The target was centriolar satellite-associated tubulin polyglutamylase complex regulator 1 from Euteleosteomorpha, or possibly one domain of it. Its site was a broad surface of helices and loops, rich in leucines and aromatic residues, with polar and charged groups among them.

Target sequence: MCTKMNPDRFNPTLSVDEYLAETNVLFYLNDAVTQLLEHKEEYTQFGIVRYFAEYFSSVKNGNHVLFREFGYIKATAHNRASFIRVLWRCFRQIGKNGDLLAMLEYSSLLQLLCPDFPVEMVQHAARSDLA

Starting sequence of the 80-residue, four-helix minibinder: MSRRTFDELAEEVLDALPDGLIRRVAKKRERAYDESPEGRAMARQFDNADGGDRILVRPFDALRALRRWLNGEDDDADDR

Here is the predicted structure of the unmutated complex.
């Protein structure tokens, strides 16, 4: 039975293995260190403690997936859900409360947010949404 | 034409991000894409496209399809 968890919250009844699988904490710690090292020029002026606090705040808010590679976005259920929520916010800004979007706007937004987004998904959306 | 350019779309997305270091890095990634050959080609295609052909997308349907695809749940998986 999969227990539904808020990623912000620790459930003390979980085993260590269940906790790691449910929270993905090792995944996010590894990414946090990788991002620090790849962008150290941007982060060193703020200090490491502030960086880690802001990184994990972004994970909580779901904004950590913006402008990331497709493999990262797909890697966890939280990342996939966060990406959908970000896209929804962008569509609302572009489409004025439920206006339809041109297919090019949809496909361009996907590739803007995730430049290596698979081409087949872009074409799938084009075929399935016209009926 | 009243529709956005690609640069305006990118700026709107970036301005929707919460303030902080992650927004700053996102702006750097977007700038690198915009300066790449792939990003320039996308911007030209977007800016020059005649949106008047207007293959239109319902956001809820598109996002539902995307969510299913990302999770490995194709359309035939939920007929049950």
């Amino acid at each position: 039975m999969c227990t539904k968890m808020n990623p912000d919250r620790f459930n003390p009844t979980l085993s260590v293995d269940e906790y790691l699988a449910e929270t993905n904490v090792l995944f996010y710690l590894n990414d946090a260190v990788t991002q620090l090292l790849e962008h150290k020029e941007e982060y060193t002026q703020f200090g490491i403690v502030r960086y880690f606090a802001e990184y994990f705040s972004s994970v909580k808010n779901g904004n950590h997936v913006l402008f990331r590679e497709f493999g990262y976005i797909k890697a966890t259920a939280h990342n996939r859900a966060s990406f959908i929520r970000v896209l929804w916010r962008c569509f609302r800004q572009i489409g004025k409360n439920g206006d339809l979007l041109a297919m090019l706007e949809y496909s361009s937004l996907l590739q803007l947010l995730c430049p290596d987004f698979p081409v087949e998904m872009v074409q799938h959306a084009a075929r399935s949404d016209l009926a | 034409m009243s529709r956005r350019t690609f640069d305006e779309l990118a700026e709107e997305v970036l301005d929707a991000l919460p303030d902080g270091l992650i927004r700053r890095v996102a702006k750097k990634r977007e700038r690198a894409y915009d300066e790449s050959p792939e990003g320039r080609a996308m911007a030209r295609q977007f800016d020059n496209a005649d949106g008047g052909d207007r293959i239109l997308v319902r956001p809820f349907d598109a996002l539902r399809a995307l969510r299913r695809w990302l999770n490995g749940e194709d359309d035939d998986a939920d007929d049950r």

All structures, and every judgment of whether binding rose, fell or held, were computed rather than measured. Each mutant was made from the best binder so far, called the template.

In the arginine 29 to glutamate mutant, predicted recognition of the target was far poorer than in the template. From helix 2, the arginine had hydrogen-bonded to target Gln35 and rested against Phe67. The mutant could not be placed reliably, but those interactions probably outweighed any benefit of reversing the charge near target Arg68.

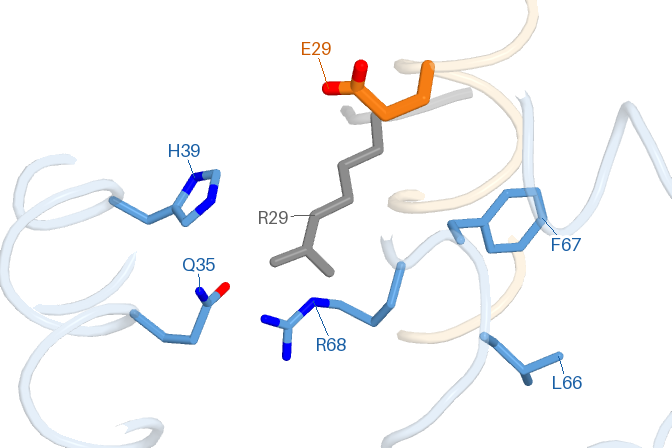
Arginine 29 to glutamate, overlaid on the template's pose, with the old side chain gray, the new one orange and target residues, including Gln35, Phe67 and Arg68, blue. Here and below, any dashes link polar atoms that lie close in one sampled model; only those that persist from model to model count as bonds in the text.

Given phenylalanine 46 to tyrosine and alanine 62 to asparagine, binding was expected to diminish. In helix 3, the phenylalanine had touched target Glu105 and Ser108, while the alanine in helix 4 had met target Tyr106. No dependable structure emerged to show how the more polar replacements sat.

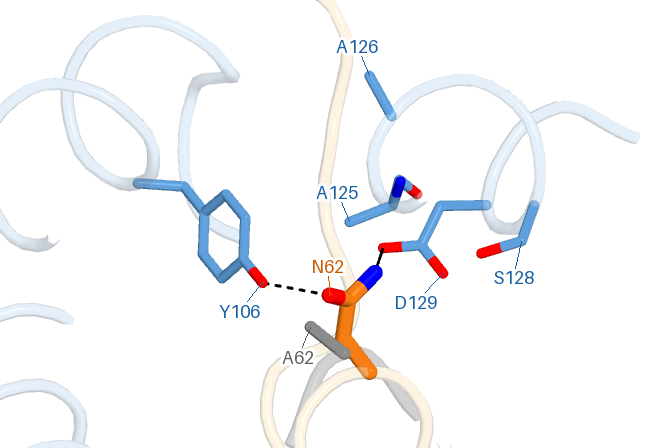
Alanine 62 to asparagine, with target Tyr106, Ala125, Ser128 and Asp129.

Alanine 62 to asparagine alone left the binder's modelled hold looser than the template's. The binding geometry was again uncertain, but this substitution was evidently harmful without its partner. A polar amide may have been poorly suited to the largely nonpolar space beside target Tyr106.

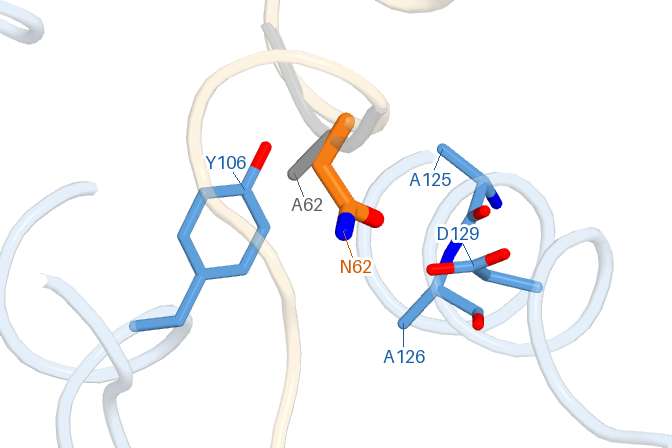
Alanine 62 to asparagine, with target Tyr106, Ala125, Ala126 and Asp129.

In the glutamate 30 to glutamine mutant, computed recognition was about equal to the template's. Either side chain reached from helix 2 to target Phe67, although binder Lys28 lost its packing against target Glu42. Removing the charge while staying polar seemed to offer little, and the template was kept.

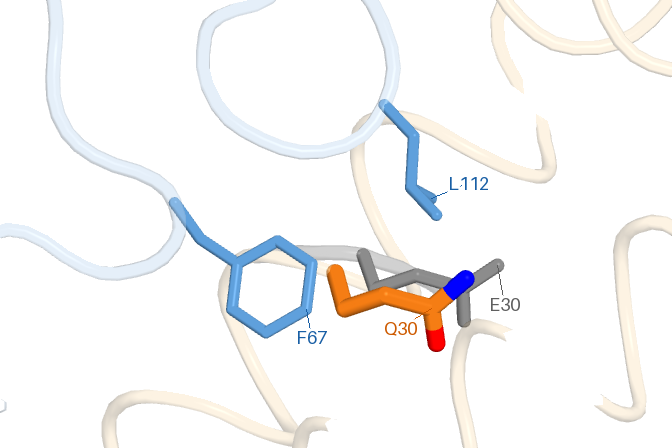
Glutamate 30 to glutamine, with target Phe67 and Leu112.

With leucine 63 to phenylalanine, expected binding was essentially unaltered. Both residues at this helix 4 position nestled against target Leu87, Trp88 and Phe91, suggesting that the patch accepted either a branched or an aromatic hydrophobe. Leucine stayed.

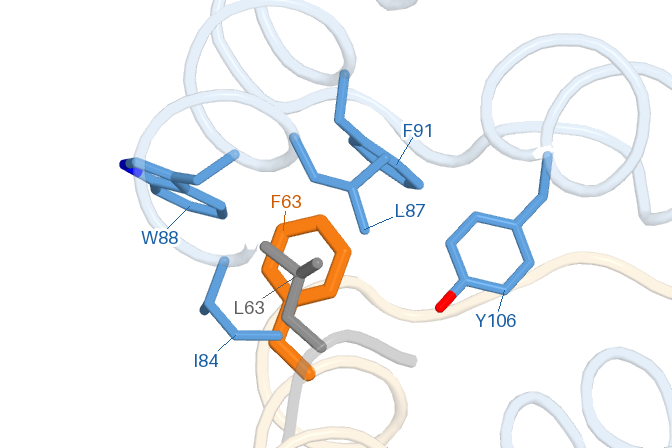
Leucine 63 to phenylalanine, with target Leu87, Trp88 and Phe91.

Alanine 62 to phenylalanine made the predicted hold tighter. Where alanine had reached only target Tyr106, the ring also met Phe91, Met103 and Leu110. It probably filled a hydrophobic hollow, which would also explain why asparagine fared poorly there. Elsewhere, binder Arg3 and Arg54 gained salt bridges to target Glu105. This mutant became the template.

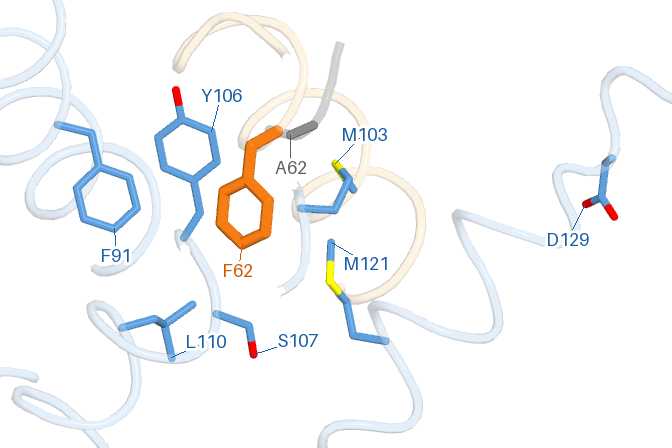
Alanine 62 to phenylalanine, with target Phe91, Met103, Tyr106 and Leu110.

In the mutant combining phenylalanine 6 to tryptophan with leucine 66 to alanine, predicted recognition was far poorer. In helix 1, tryptophan kept target Ser108 and Leu112 but lost Leu109. In helix 4, leucine had pressed against target Ile84 and Phe117, whereas alanine only grazed Ile84. Either loss of hydrophobic packing could have been responsible.

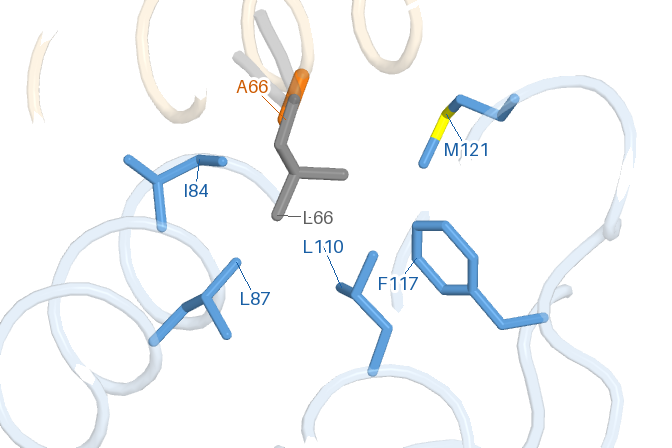
Leucine 66 to alanine, with target Ile84, Phe117 and Met121.

Given glutamate 12 to glutamine, the model expected diminished binding. The helix 1 glutamate had hydrogen-bonded to target Asn97, while glutamine merely brushed Gln93 and Ile94. A carboxylate is generally a stronger hydrogen-bond acceptor than an amide, which may explain the cost of so conservative a substitution.

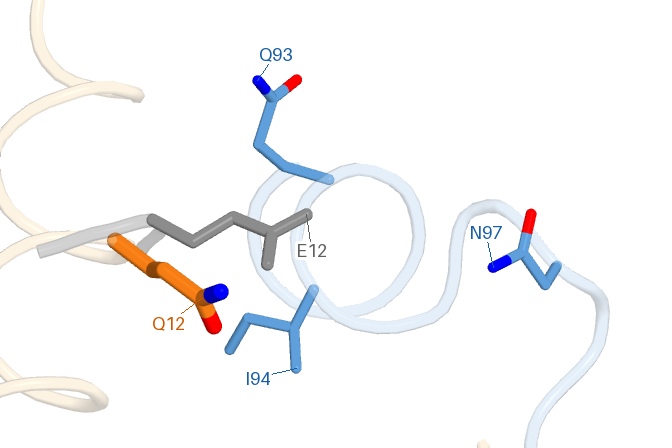
Glutamate 12 to glutamine, with target Gln93, Ile94 and Asn97.

Lysine 28 to arginine left the computed hold much as it was. The salt bridge from helix 2 to target Glu42 survived, so either positive side chain appeared to serve. The template retained lysine.

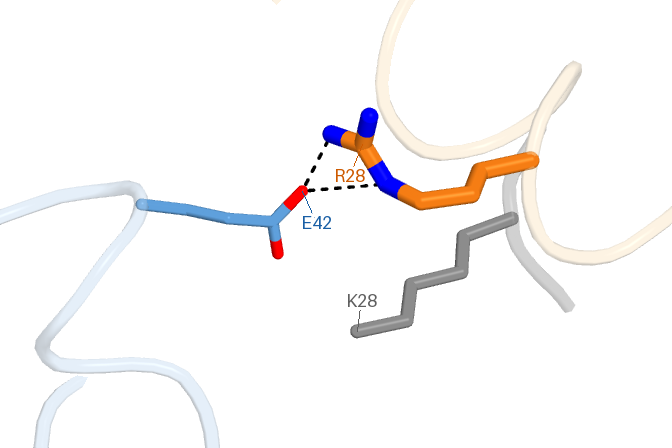
Lysine 28 to arginine, with target Glu42.

In the asparagine 71 to glycine mutant, modelled recognition was poorer. At the end of helix 4, asparagine had hydrogen-bonded to target Arg80, which glycine scarcely reached. The missing bond was a likely cause, perhaps compounded by a more flexible backbone.

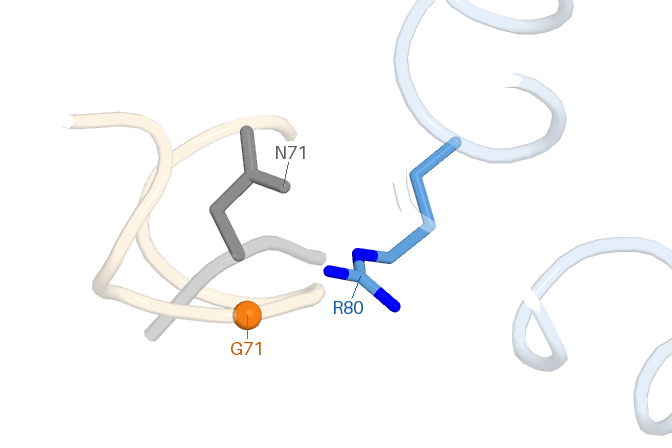
Asparagine 71 to glycine, with target Arg80.

With tryptophan 69 to isoleucine, binding was expected to weaken. The broad ring on helix 4 had covered target Phe70, Phe117, Pro118 and Met121. Isoleucine kept Met121 but otherwise met His124 and Ala125, apparently an inadequate exchange for this branched side chain.

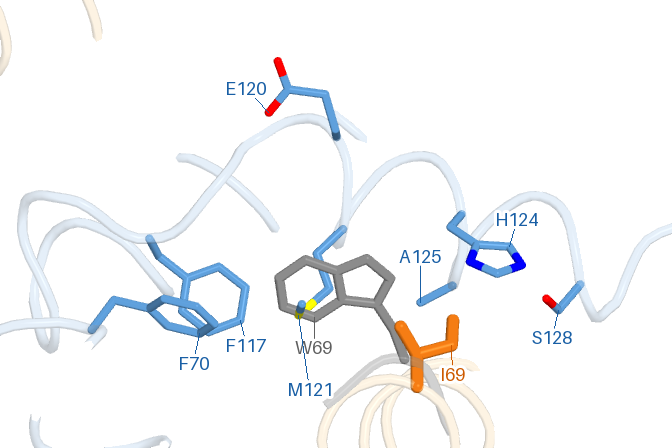
Tryptophan 69 to isoleucine, with target Phe70, Phe117, Met121 and His124.

Arginine 29 to threonine together with leucine 63 to serine left the predicted hold far looser. In the template, the arginine had hydrogen-bonded to target Gln35, His39 and the Phe67 backbone, and the leucine had lain against target Leu87, Trp88 and Phe91. Short polar residues probably could do neither job, although the mutant gave no trustworthy complex and the two effects could not be separated.

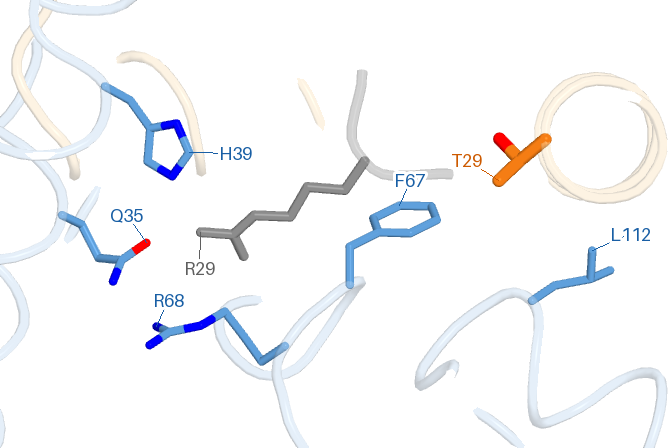
Arginine 29 to threonine, overlaid on the template's pose, with target Gln35, His39 and Phe67.

In the mutant carrying alanine 26 to tryptophan and arginine 58 to alanine, computed recognition was poorer. Despite its bulk, the helix 2 tryptophan found only target Phe67, as alanine had. Shortening the loop arginine removed most of its contact with target Leu100. Crowding at one site or lost packing at the other might have caused the decline.

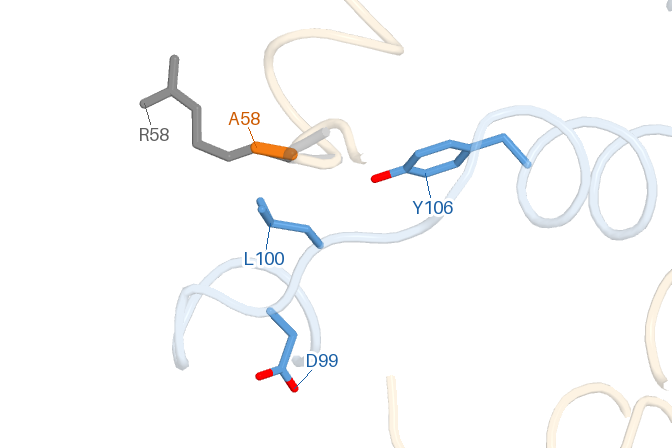
Arginine 58 to alanine, with target Asp99, Leu100 and Tyr106.

Given leucine 56 to arginine and tryptophan 69 to alanine, expected binding was diminished. The new loop arginine kept target Leu100 and Leu101, added Ala102 and formed a salt bridge with Glu105, though binder Arg54 lost its own bridge there. Alanine retained only target Met121. Losing the large ring plausibly outweighed any gain, in keeping with the isoleucine result.

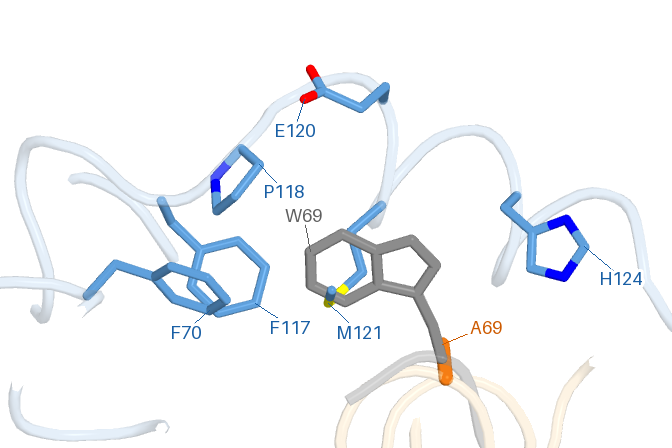
Tryptophan 69 to alanine, with target Phe70, Phe117, Pro118 and Met121.

Glutamate 30 to isoleucine with aspartate 34 to alanine made the modelled hold far tighter. Isoleucine lay against target Phe67, as glutamate had, and alanine lightly touched target Leu112, where aspartate had lacked a steady partner. Replacing two acids on helix 2 with nonpolar residues probably suited this greasy patch. Glutamine had suggested that neutralizing position 30 alone was insufficient, but neither new substitution was tested singly. Both entered the template.

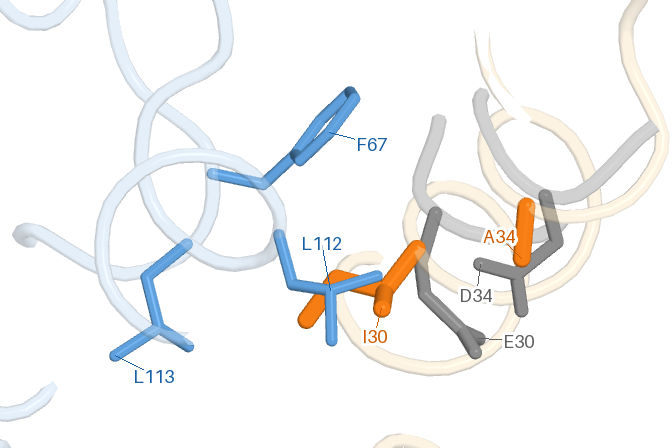
Glutamate 30 to isoleucine and aspartate 34 to alanine, with target Phe67, Leu112 and Leu113.

In the mutant with phenylalanine 6 to leucine and isoleucine 30 to leucine, predicted recognition was far poorer. Binder Leu6 kept target Leu112 but lost Ser108, while binder Leu30 still met target Phe67. Binder Arg4 also lost its hydrogen bond to the target Ile94 backbone and its salt bridge to Glu105. The lost contacts pointed toward helix 1, though altered branching at position 30 could also have mattered.

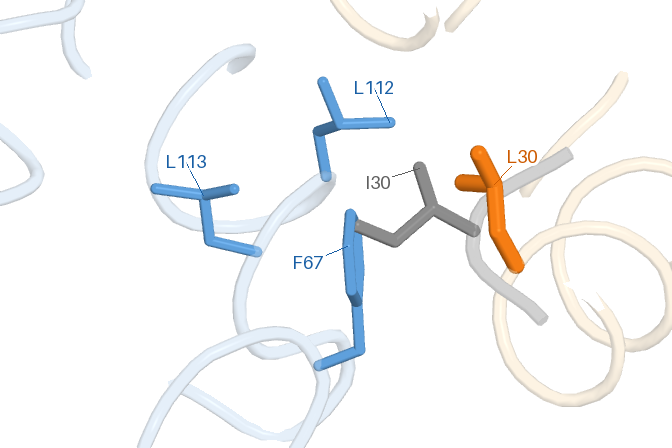
Isoleucine 30 to leucine, with target Phe67, Leu112 and Leu113.

Given tryptophan 69 to histidine and arginine 80 to lysine, the model expected roughly unaltered binding. The binder's terminal residue had no stable partner in either form. Histidine traded target Phe70, Phe117 and Pro118 for His124 and Ala125, just as isoleucine had, so these contacts did not explain their different outcomes. A flat ring may have mattered. Neither substitution was carried forward.

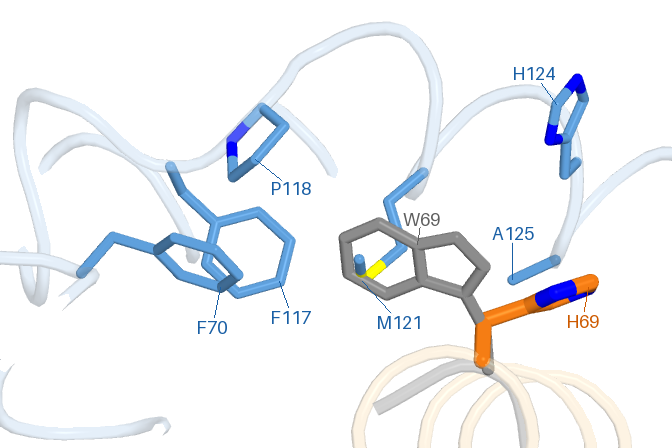
Tryptophan 69 to histidine, with target Phe117, Met121, His124 and Ala125.

Phenylalanine 60 to arginine left the computed hold about as it was. Both side chains only skimmed target Trp88, suggesting that this helix 4 position was peripheral enough to tolerate very different chemistry. The template was unchanged.

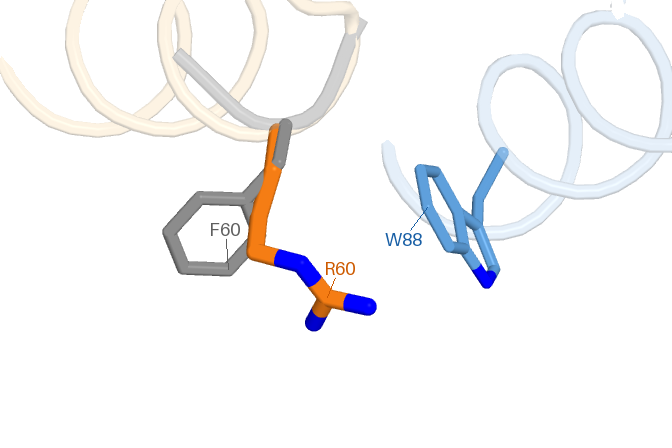
Phenylalanine 60 to arginine, with target Trp88.

In the arginine 23 to glycine mutant, predicted recognition improved over the template. The helix 2 arginine had leaned on target Asn63 and Leu66, whereas glycine made only faint contact with the latter. However, binder Glu12, Leu17 and Pro18 gained packing against target Ile94, Leu113 and Leu66, respectively. Removing the long side chain may have let the preceding loop and helix settle closer. The substitution was kept.

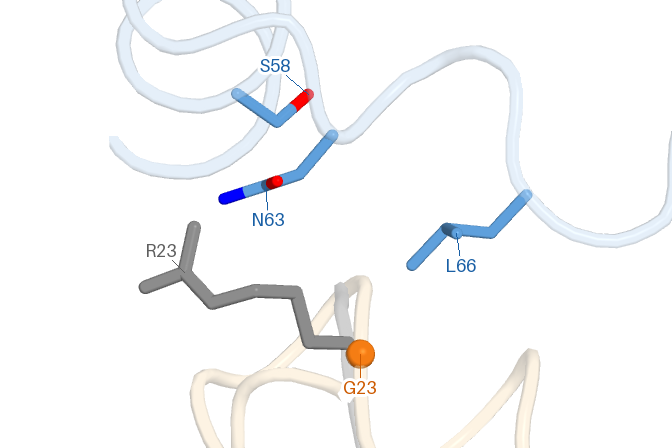
Arginine 23 to glycine, with target Ser58, Asn63 and Leu66.

The best design overall combined arginine 23 to glycine, glutamate 30 to isoleucine, aspartate 34 to alanine and alanine 62 to phenylalanine. It ranked far above the start in predicted binding, and its interface was modelled with confidence.

Final sequence: MSRRTFDELAEEVLDALPDGLIGRVAKKRIRAYAESPEGRAMARQFDNADGGDRILVRPFDFLRALRRWLNGEDDDADDR

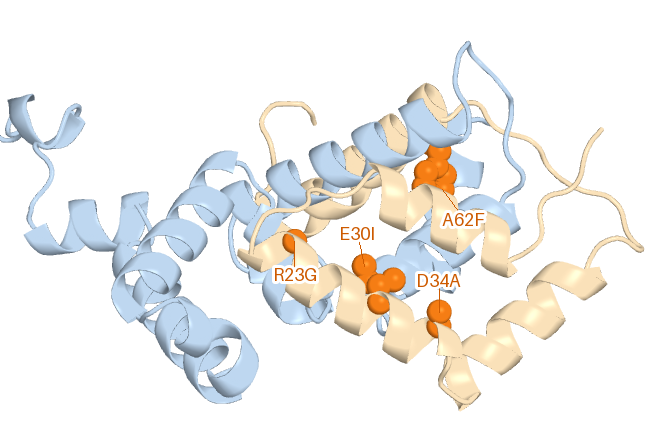
The whole final complex, with the target pale blue, the binder pale orange and side chains that differ from the start as orange spheres.

Against this target, the predictions favored a broad hydrophobic face supported by specific polar bonds. On binder helix 4, that meant phenylalanine at 62, leucine or phenylalanine at 63, and a ring at 69, either tryptophan or apparently histidine. On helix 2, it meant nonpolar Ile30 and Ala34 together, facing target Phe67 and Leu112, with glycine at 23. Binder Phe6 and Leu66 also seemed worth preserving, although they were changed only in double mutants.

The favored polar residues were binder Arg29 near target His39, binder Asn71 against target Arg80, and glutamate at 12, while the backbone of binder Ile55 and Val57 paired with the target loop at Met103 and Leu101. Position 28 accepted either lysine or arginine opposite target Glu42, and position 60 tolerated arginine. The predictions argued against an acid at 29, an amide at 12 or 62, glycine at 71, and trimming the large hydrophobic side chains that lined the interface.